# Minibinder substitutions against restriction endonuclease subunit R

The target is restriction endonuclease subunit R from a Flavobacteriales bacterium, possibly a single domain of it.

Target sequence: MEIKIKNGKEYIFDIVRKKYVRKQPEEWVRQHMIQYLNREKGYPISLMSIEKEKKINTLKKRCDIVCNDKNGNPLLLVECKAKKIHLTSEVFDQTITYQNKIKAKYILITNGENHYCFEQKKNQVEFLKKIPKYQEIINMKK

Starting binder: SLRAELKQLKADFKAMVDDLNRQLEAASEEDKEDIENEHYYAIADYFGTKRQLEQAIAEEALQ

A model of the two together, with the target as the first chain:
């Protein structure tokens, strides 16, 4: 991860958005997960997007990572939280709501240390012990 | 009612997640994976059950 210091503040280079963003606990987890998903699981950087619904009069919603296939179909929805922050029931509910819009094949909720990964089935989700590799998902289309 | 069932489901899930987090806070690092493993299916079940109830509520409202 590339880190830059400006005026005593740390910034991380976001390879998806191609800009420096302020290094904060949740942002560090997000940038780590981008690198991990690309390097260890094979998800192409060029097919990732950071999705965020903008809110007025409240704190801006944080961006989620969506990993897509070459046709723009969402494969993996990733919700990142700051390291050592417990994943609350509200986090799971927010992820369900966003998944109802995105309809990814897989869901990942993480604080960088604890990973909860699920496969979206027609009427239910199933827990997965491993985050699936990109090539495994692409090869399962048959 | 279906809305009462949804409210109860959310309350039960909140209680379960709160208990999970209490166990993780108290656990040694070596025990944390087992604690999480014990809750995997409850979390997955919640995702499916909540979606089914919300769909049923929406269908009832259209009648």
């Amino acid at each position: 991860m590339e880190i830059k210091i400006k005026n005593g503040k740390e910034y991380i280079f976001d390879i998806v958005r191609k800009k420096y963003v302020r290094k904060q606990p949740e942002e560090w987890v997000r940038q780590h997960m981008i690198q991990y998903l690309n390097r260890e699981k094979g998800y192409p950087i060029s097919l990732m997007s950071i999705e965020k619904e903008k809110k007025i009069n409240t704190l801006k919603k944080r961006c989620d990572i969506v990993c897509n296939d070459k046709n723009g179909n969402p494969l993996l929805l990733v919700e990142c939280k700051a390291k050592k922050i417990h994943l609350t029931s509200e986090v799971f509910d927010q992820t369900i709501t966003y998944q109802n819009k995105i309809k990814a094949k897989y869901i990942l909720i993480t604080n960088g240390e604890n990973h909860y990964c699920f496969e979206q089935k027609k009427n239910q989700v199933e827990f997965l012990k491993k985050i699936p590799k990109y090539q495994e998902i692409i090869n399962m289309k048959k | 009612s279906l809305r009462a069932e949804l409210k109860q489901l959310k309350a039960d899930f909140k209680a379960m997640v709160d208990d999970l987090n209490r166990q993780l806070e108290a656990a040694s690092e070596e025990d944390k994976e087992d604690i999480e493993n014990e809750h995997y299916y409850a979390i997955a079940d919640y995702f499916g059950t909540k979606r089914q109830l919300e769909q049923a509520i929406a269908e009832e409202a259209l009648q």

All structures and binding changes here come from computation, not measurement.

## Mutant 1: N37Q

After N37Q, the binder is predicted to hold the target about as tightly as the incumbent, the best design so far, which here is the starting binder. Neither amide makes a lasting target contact from this position in helix 2. The incumbent stays.

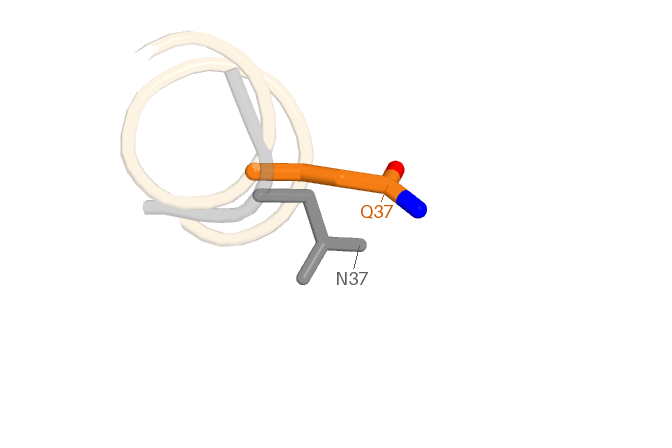
N37Q, with the old side chain gray and the new one orange; target residues, blue in these close-ups, are too distant to appear. Here and below, any dashes link polar atoms that lie close in one sampled model; the text counts only contacts that most of the models share.

## Mutant 2: I43V

Carrying I43V, the binder is impaired in predicted binding. I43, in helix 2, rests against the target's F92, Y116 and F118. Valine, one carbon shorter, loses Y116 and probably underfills this aromatic patch. I43 is retained.

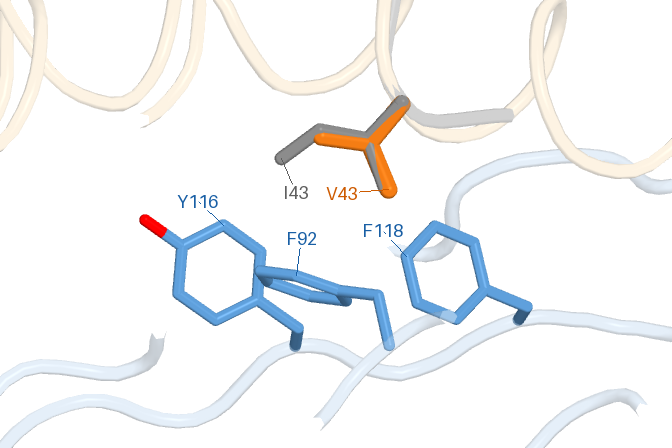
I43V with target F92, Y116 and F118.

## Mutant 3: A44W

In the A44W mutant, the modelled association is far weaker than in the incumbent. The alanine methyl, in helix 2, fits against target F118 and V125. With tryptophan, no reliable binding arrangement emerges, plausibly because the indole has too little room. A44 stays.

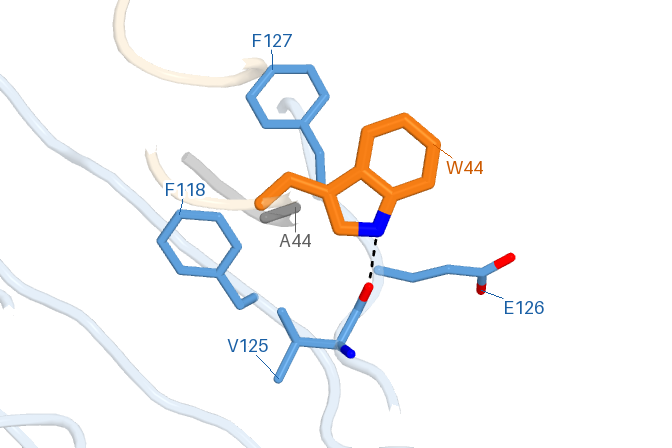
A44W with target F118, V125, E126 and F127.

## Mutant 4: F13E/E36L/R51W

For predicted binding, F13E/E36L/R51W is highly detrimental. In the incumbent, F13 in helix 1 lies against target S89 and F92. In helix 2, E36 hydrogen-bonds to target N114 and Y116, while R51 only skirts the surface around N100. The mutant cannot be placed with confidence and is dropped. A charge replacing the F13 ring may be costly, but no substitution is isolated.

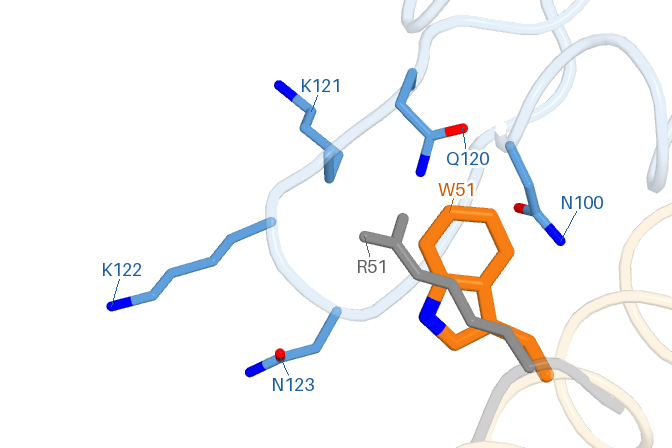
R51W, overlaid on the earlier design's pose, near target N100, Q120 and K122.

## Mutant 5: L20M/E25K

After L20M/E25K, the binder is expected to grip more loosely than the incumbent. In helix 1, methionine reaches target Y116, which leucine only brushes, and lysine remains as marginal to target H86 as glutamate. The added packing does not explain the decline, and neither substitution is kept.

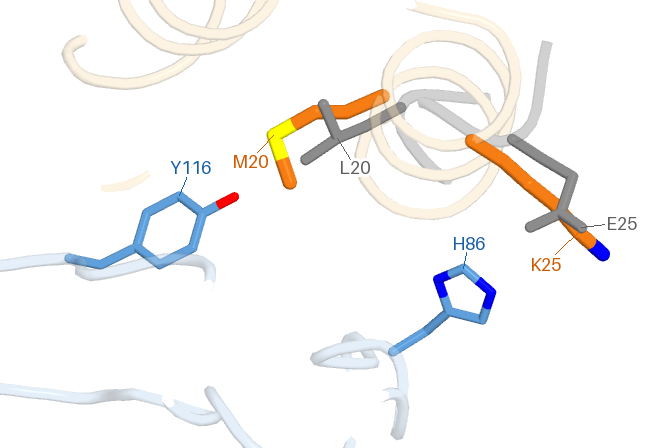
L20M/E25K with target H86 and Y116.

## Mutant 6: E25D

With E25D, the binder shows improved predicted binding. Glutamate hardly meets the target's loop residue H86, whereas aspartate hydrogen-bonds to it. The shorter, less flexible side chain probably positions its carboxylate better for the imidazole. This mutant becomes the incumbent.

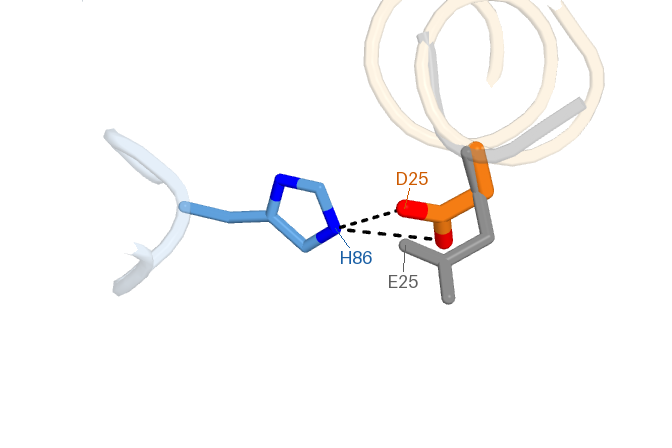
E25D with target H86.

## Mutant 7: E36R/H39F

In the E36R/H39F mutant, the computed association is stronger than in the incumbent. Arginine preserves the hydrogen bond to target N114 and also lies against Y116. Further along helix 2, phenylalanine meets target F92 and Y116, where histidine has no persistent contact.

Binder K32 also gains a salt bridge to target E113, although binder E29 comes near that same negative charge. Fuller aromatic packing and better charge pairing could both contribute. Both substitutions are carried forward.

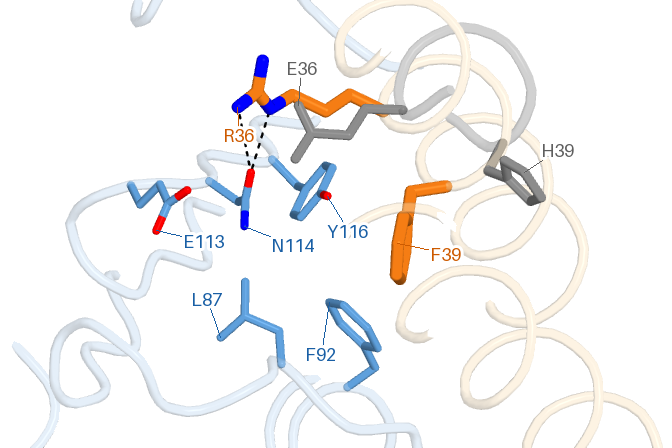
E36R/H39F with target F92, E113, N114 and Y116.

## Mutant 8: L20Y

L20Y is predicted to be detrimental to binding. Tyrosine hydrogen-bonds to target Y116 from a position that has no stable contact in the incumbent. However, binder V17 loses target F92, and the K32 salt bridge to target E113 disappears. The larger ring may shift the binder at a cost exceeding the new bond's worth. L20 stays.

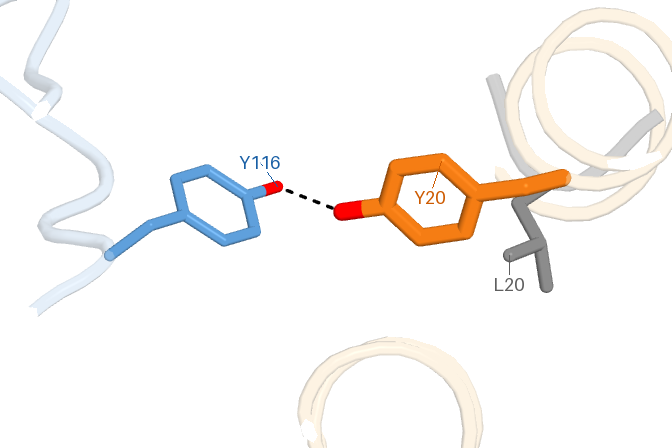
L20Y with target Y116.

## Mutant 9: L24A/F39Y

After L24A/F39Y, the predicted hold is far looser than the incumbent's. Alanine gives up the light contact of L24, in helix 1, with target N114 and Y116. Tyrosine at 39 keeps target Y116 but loses F92, and binder R36 and K32 lose their links to target N114 and E113. The hydroxyl may suit the aromatic patch poorly, though lost leucine packing could also matter. Both are discarded.

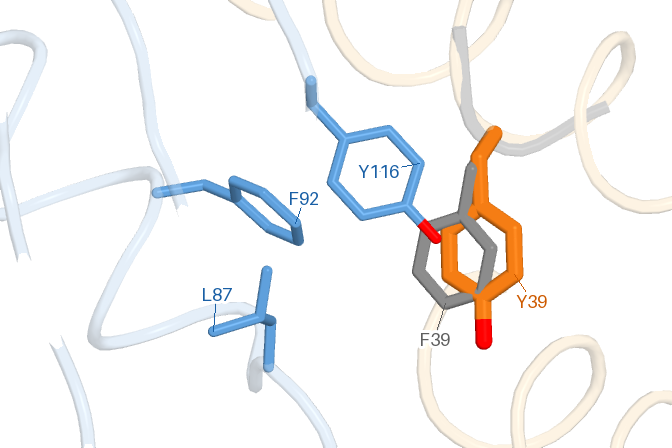
F39Y with target L87, F92 and Y116.

## Mutant 10: N21Q/R51L

Carrying N21Q/R51L, the binder is severely impaired in modelled binding. In helix 1, glutamine still touches target H86 but misses the hydrogen bond that N21 makes to the target's L87 backbone. Leucine cannot reproduce the hydrogen bonds that R51 now makes to target N100 and Q120. The K32 salt bridge goes too. These polar losses probably hurt, in unknown shares, and the incumbent stands.

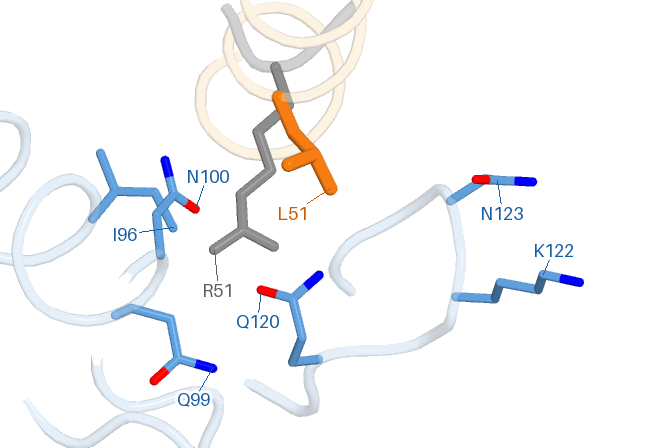
R51L with target N100, Q120 and K122.

## Mutant 11: V17A/Y46E

In the V17A/Y46E mutant, the association is predicted to be much weaker. V17, in helix 1, nestles against target T88, S89 and F92. Y46, in helix 2, hydrogen-bonds to target D93 and contacts I96. The mutant has no dependable placement and is set aside. Alanine removes packing surface and glutamate could repel D93, so either may be responsible.

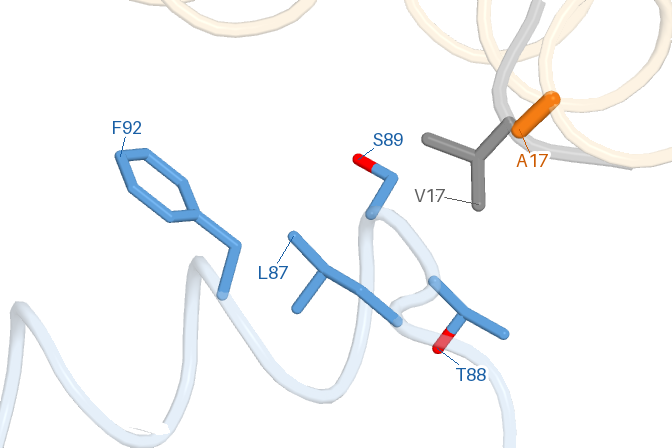
V17A with target T88, S89 and F92.

## Mutant 12: Y41W/K50R/R51T

For expected binding, Y41W/K50R/R51T is roughly neutral. All three lie in helix 2. Tryptophan, like tyrosine, leans on target F127. Arginine at 50 preserves lysine's salt bridge to target D93 and hydrogen bond to T97, adding contacts with I96 and the D93 backbone. Threonine trades the R51 hydrogen bonds for contact with target N123. Gains may offset losses, and R51 appears dispensable in this combination. The incumbent stays.

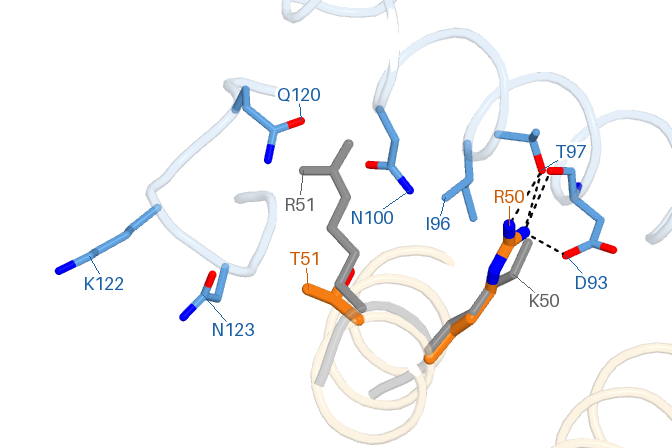
K50R/R51T with target D93, I96, T97, N100, Q120 and N123.

## Mutant 13: F13Y/Y46K/K50R

After F13Y/Y46K/K50R, the binder is predicted to hold far more loosely. Its position is too uncertain to assign contacts, and it is dropped. Since K50R is tolerated in mutant 12, suspicion falls on the hydroxyl added near target S89 and F92, or the ring removed beside D93 and I96. Lysine could pair with D93, so opposite charge is apparently no guarantee.

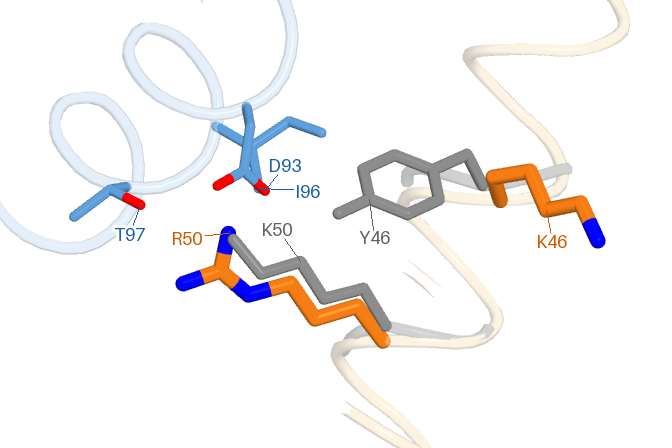
Y46K/K50R, overlaid on the earlier design's pose, with target D93, I96 and T97.

## Mutant 14: R36I/Y41L

With R36I/Y41L, predicted binding is impaired relative to the incumbent. Isoleucine cannot hydrogen-bond to target N114 and only grazes Y116, while leucine retains little of tyrosine's contact with target F127. The K32 salt bridge is also lost. Both smaller aliphatic side chains seem to fall short, and neither is kept.

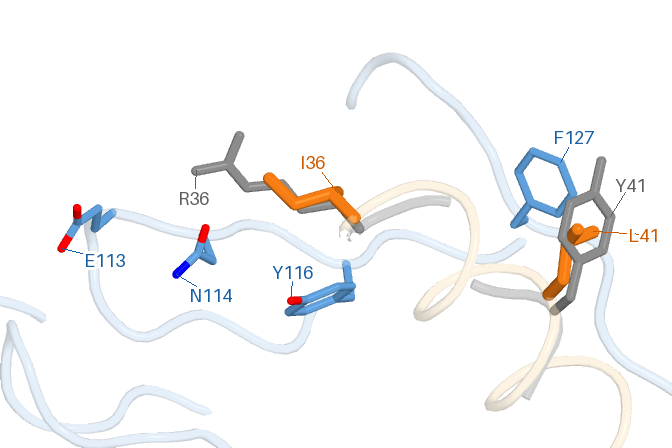
R36I/Y41L with target E113, N114, Y116 and F127.

## Mutant 15: R36K/Q55R

In the R36K/Q55R mutant, the modelled association is weaker than in the incumbent. Lysine keeps the hydrogen bond to target N114 but loses Y116, and binder K32 again parts from target E113. At 55, in helix 2, either residue hydrogen-bonds to target N123. Arginine's flat guanidinium may therefore matter at 36 beyond its charge, though Q55R is not tested separately. The incumbent remains.

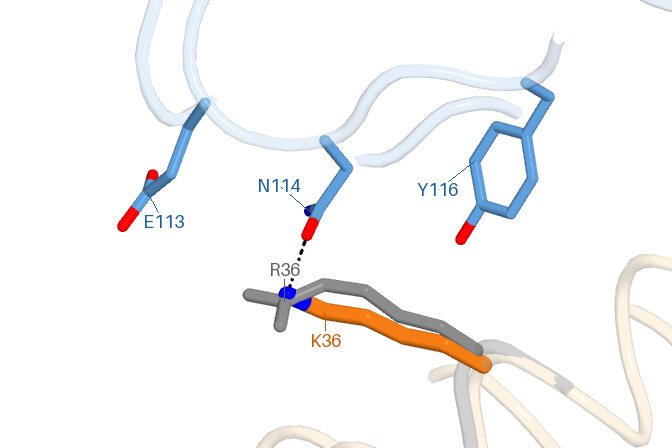
R36K with target E113, N114 and Y116.

## Mutant 16: I43E/R51H

I43E/R51H is strongly detrimental to computed binding. No trustworthy complex emerges, and the mutant is discarded. Glutamate would put a charge among target F92, Y116 and F118, and histidine may not reach N100 and Q120. I43E is the likelier cause, since even valine there lowers predicted binding, while R51 is replaceable in mutant 12.

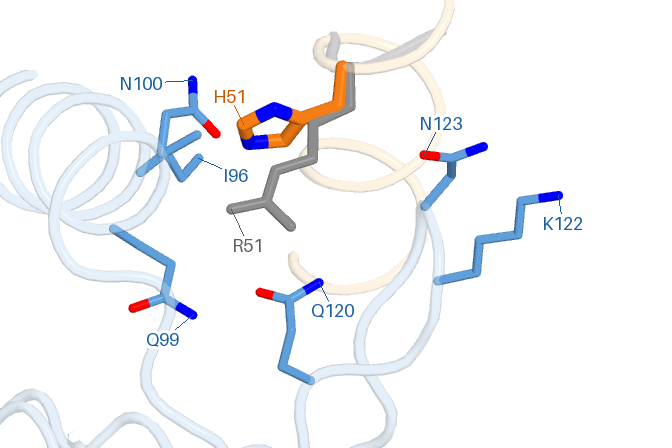
R51H, overlaid on the earlier design's pose, near target N100, Q120 and K122.

## Mutant 17: R22E/N37Q/Y40G

After R22E/N37Q/Y40G, the binder is predicted to hold more tightly than the incumbent. Position 22, in helix 1, has no lasting target contact with either residue. In helix 2, glycine gives up the hydrogen bonds of Y40 to the target backbone at H115 and L128, and most of its packing against Y116, F118 and F127.

In exchange, Q37 meets target F127 and K129, binder A44 gains F118 and F127, and binder F47 regains F92. Some contacts lapse, including that of R36 with target Y116. Removing the bulky ring may let helix 2 settle differently, which could explain why Q37 engages here but not in mutant 1. No substitution can be credited alone, and all three are kept.

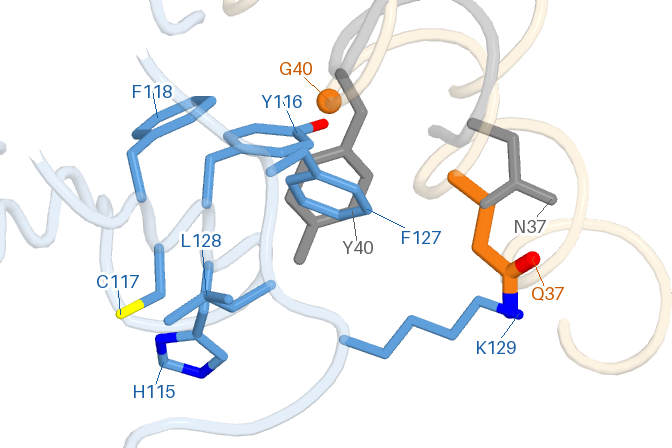
N37Q/Y40G with target Y116, F118, F127 and K129.

## Final design

Mutant 17 is the best overall, carrying R22E/E25D/E36R/N37Q/H39F/Y40G. Its interface is modelled confidently, and its predicted binding is far better than the starting binder's.

Final sequence: SLRAELKQLKADFKAMVDDLNEQLDAASEEDKEDIRQEFGYAIADYFGTKRQLEQAIAEEALQ

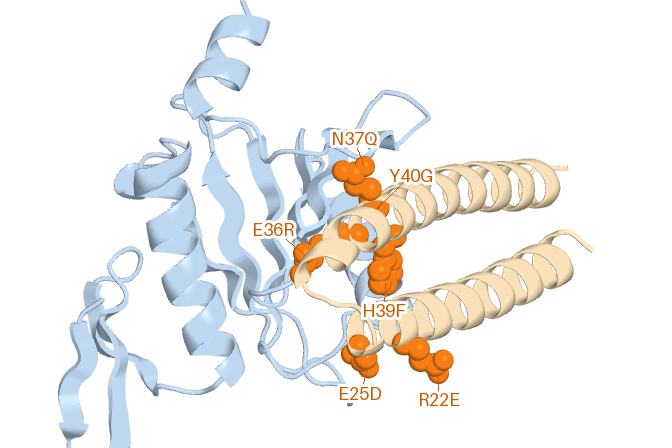
The final complex, with the target pale blue, the binder pale orange and side chains that differ from the start as orange spheres.

## What the target wants

The predictions favor a close hydrophobic fit to target F92, Y116, F118 and V125, supplied by binder F13, V17, F39, I43 and F47. Isoleucine is preferred to valine at 43, and alanine to tryptophan at 44. Either tyrosine or tryptophan at 41 reaches target F127. Glycine at 40 is favored alongside Q37 and E22, but is untested alone.

Around this core, they favor polar side chains of suitable reach: aspartate at 25 for target H86, asparagine at 21 for the L87 backbone, arginine at 36 for N114, and K32 for E113. Target D93 is served by Y46 and by lysine or arginine at 50. Position 51 appears less strict.

The predictions argue against extra bulk at 20 or 44 and shortening at 43. Less certainly, because these substitutions come only in combinations, they disfavor charges at 13, 43 or 46, hydroxyls on the rings at 13 or 39, and trimming V17 or L24. An added hydrogen bond is not expected to help unless the surrounding fit survives.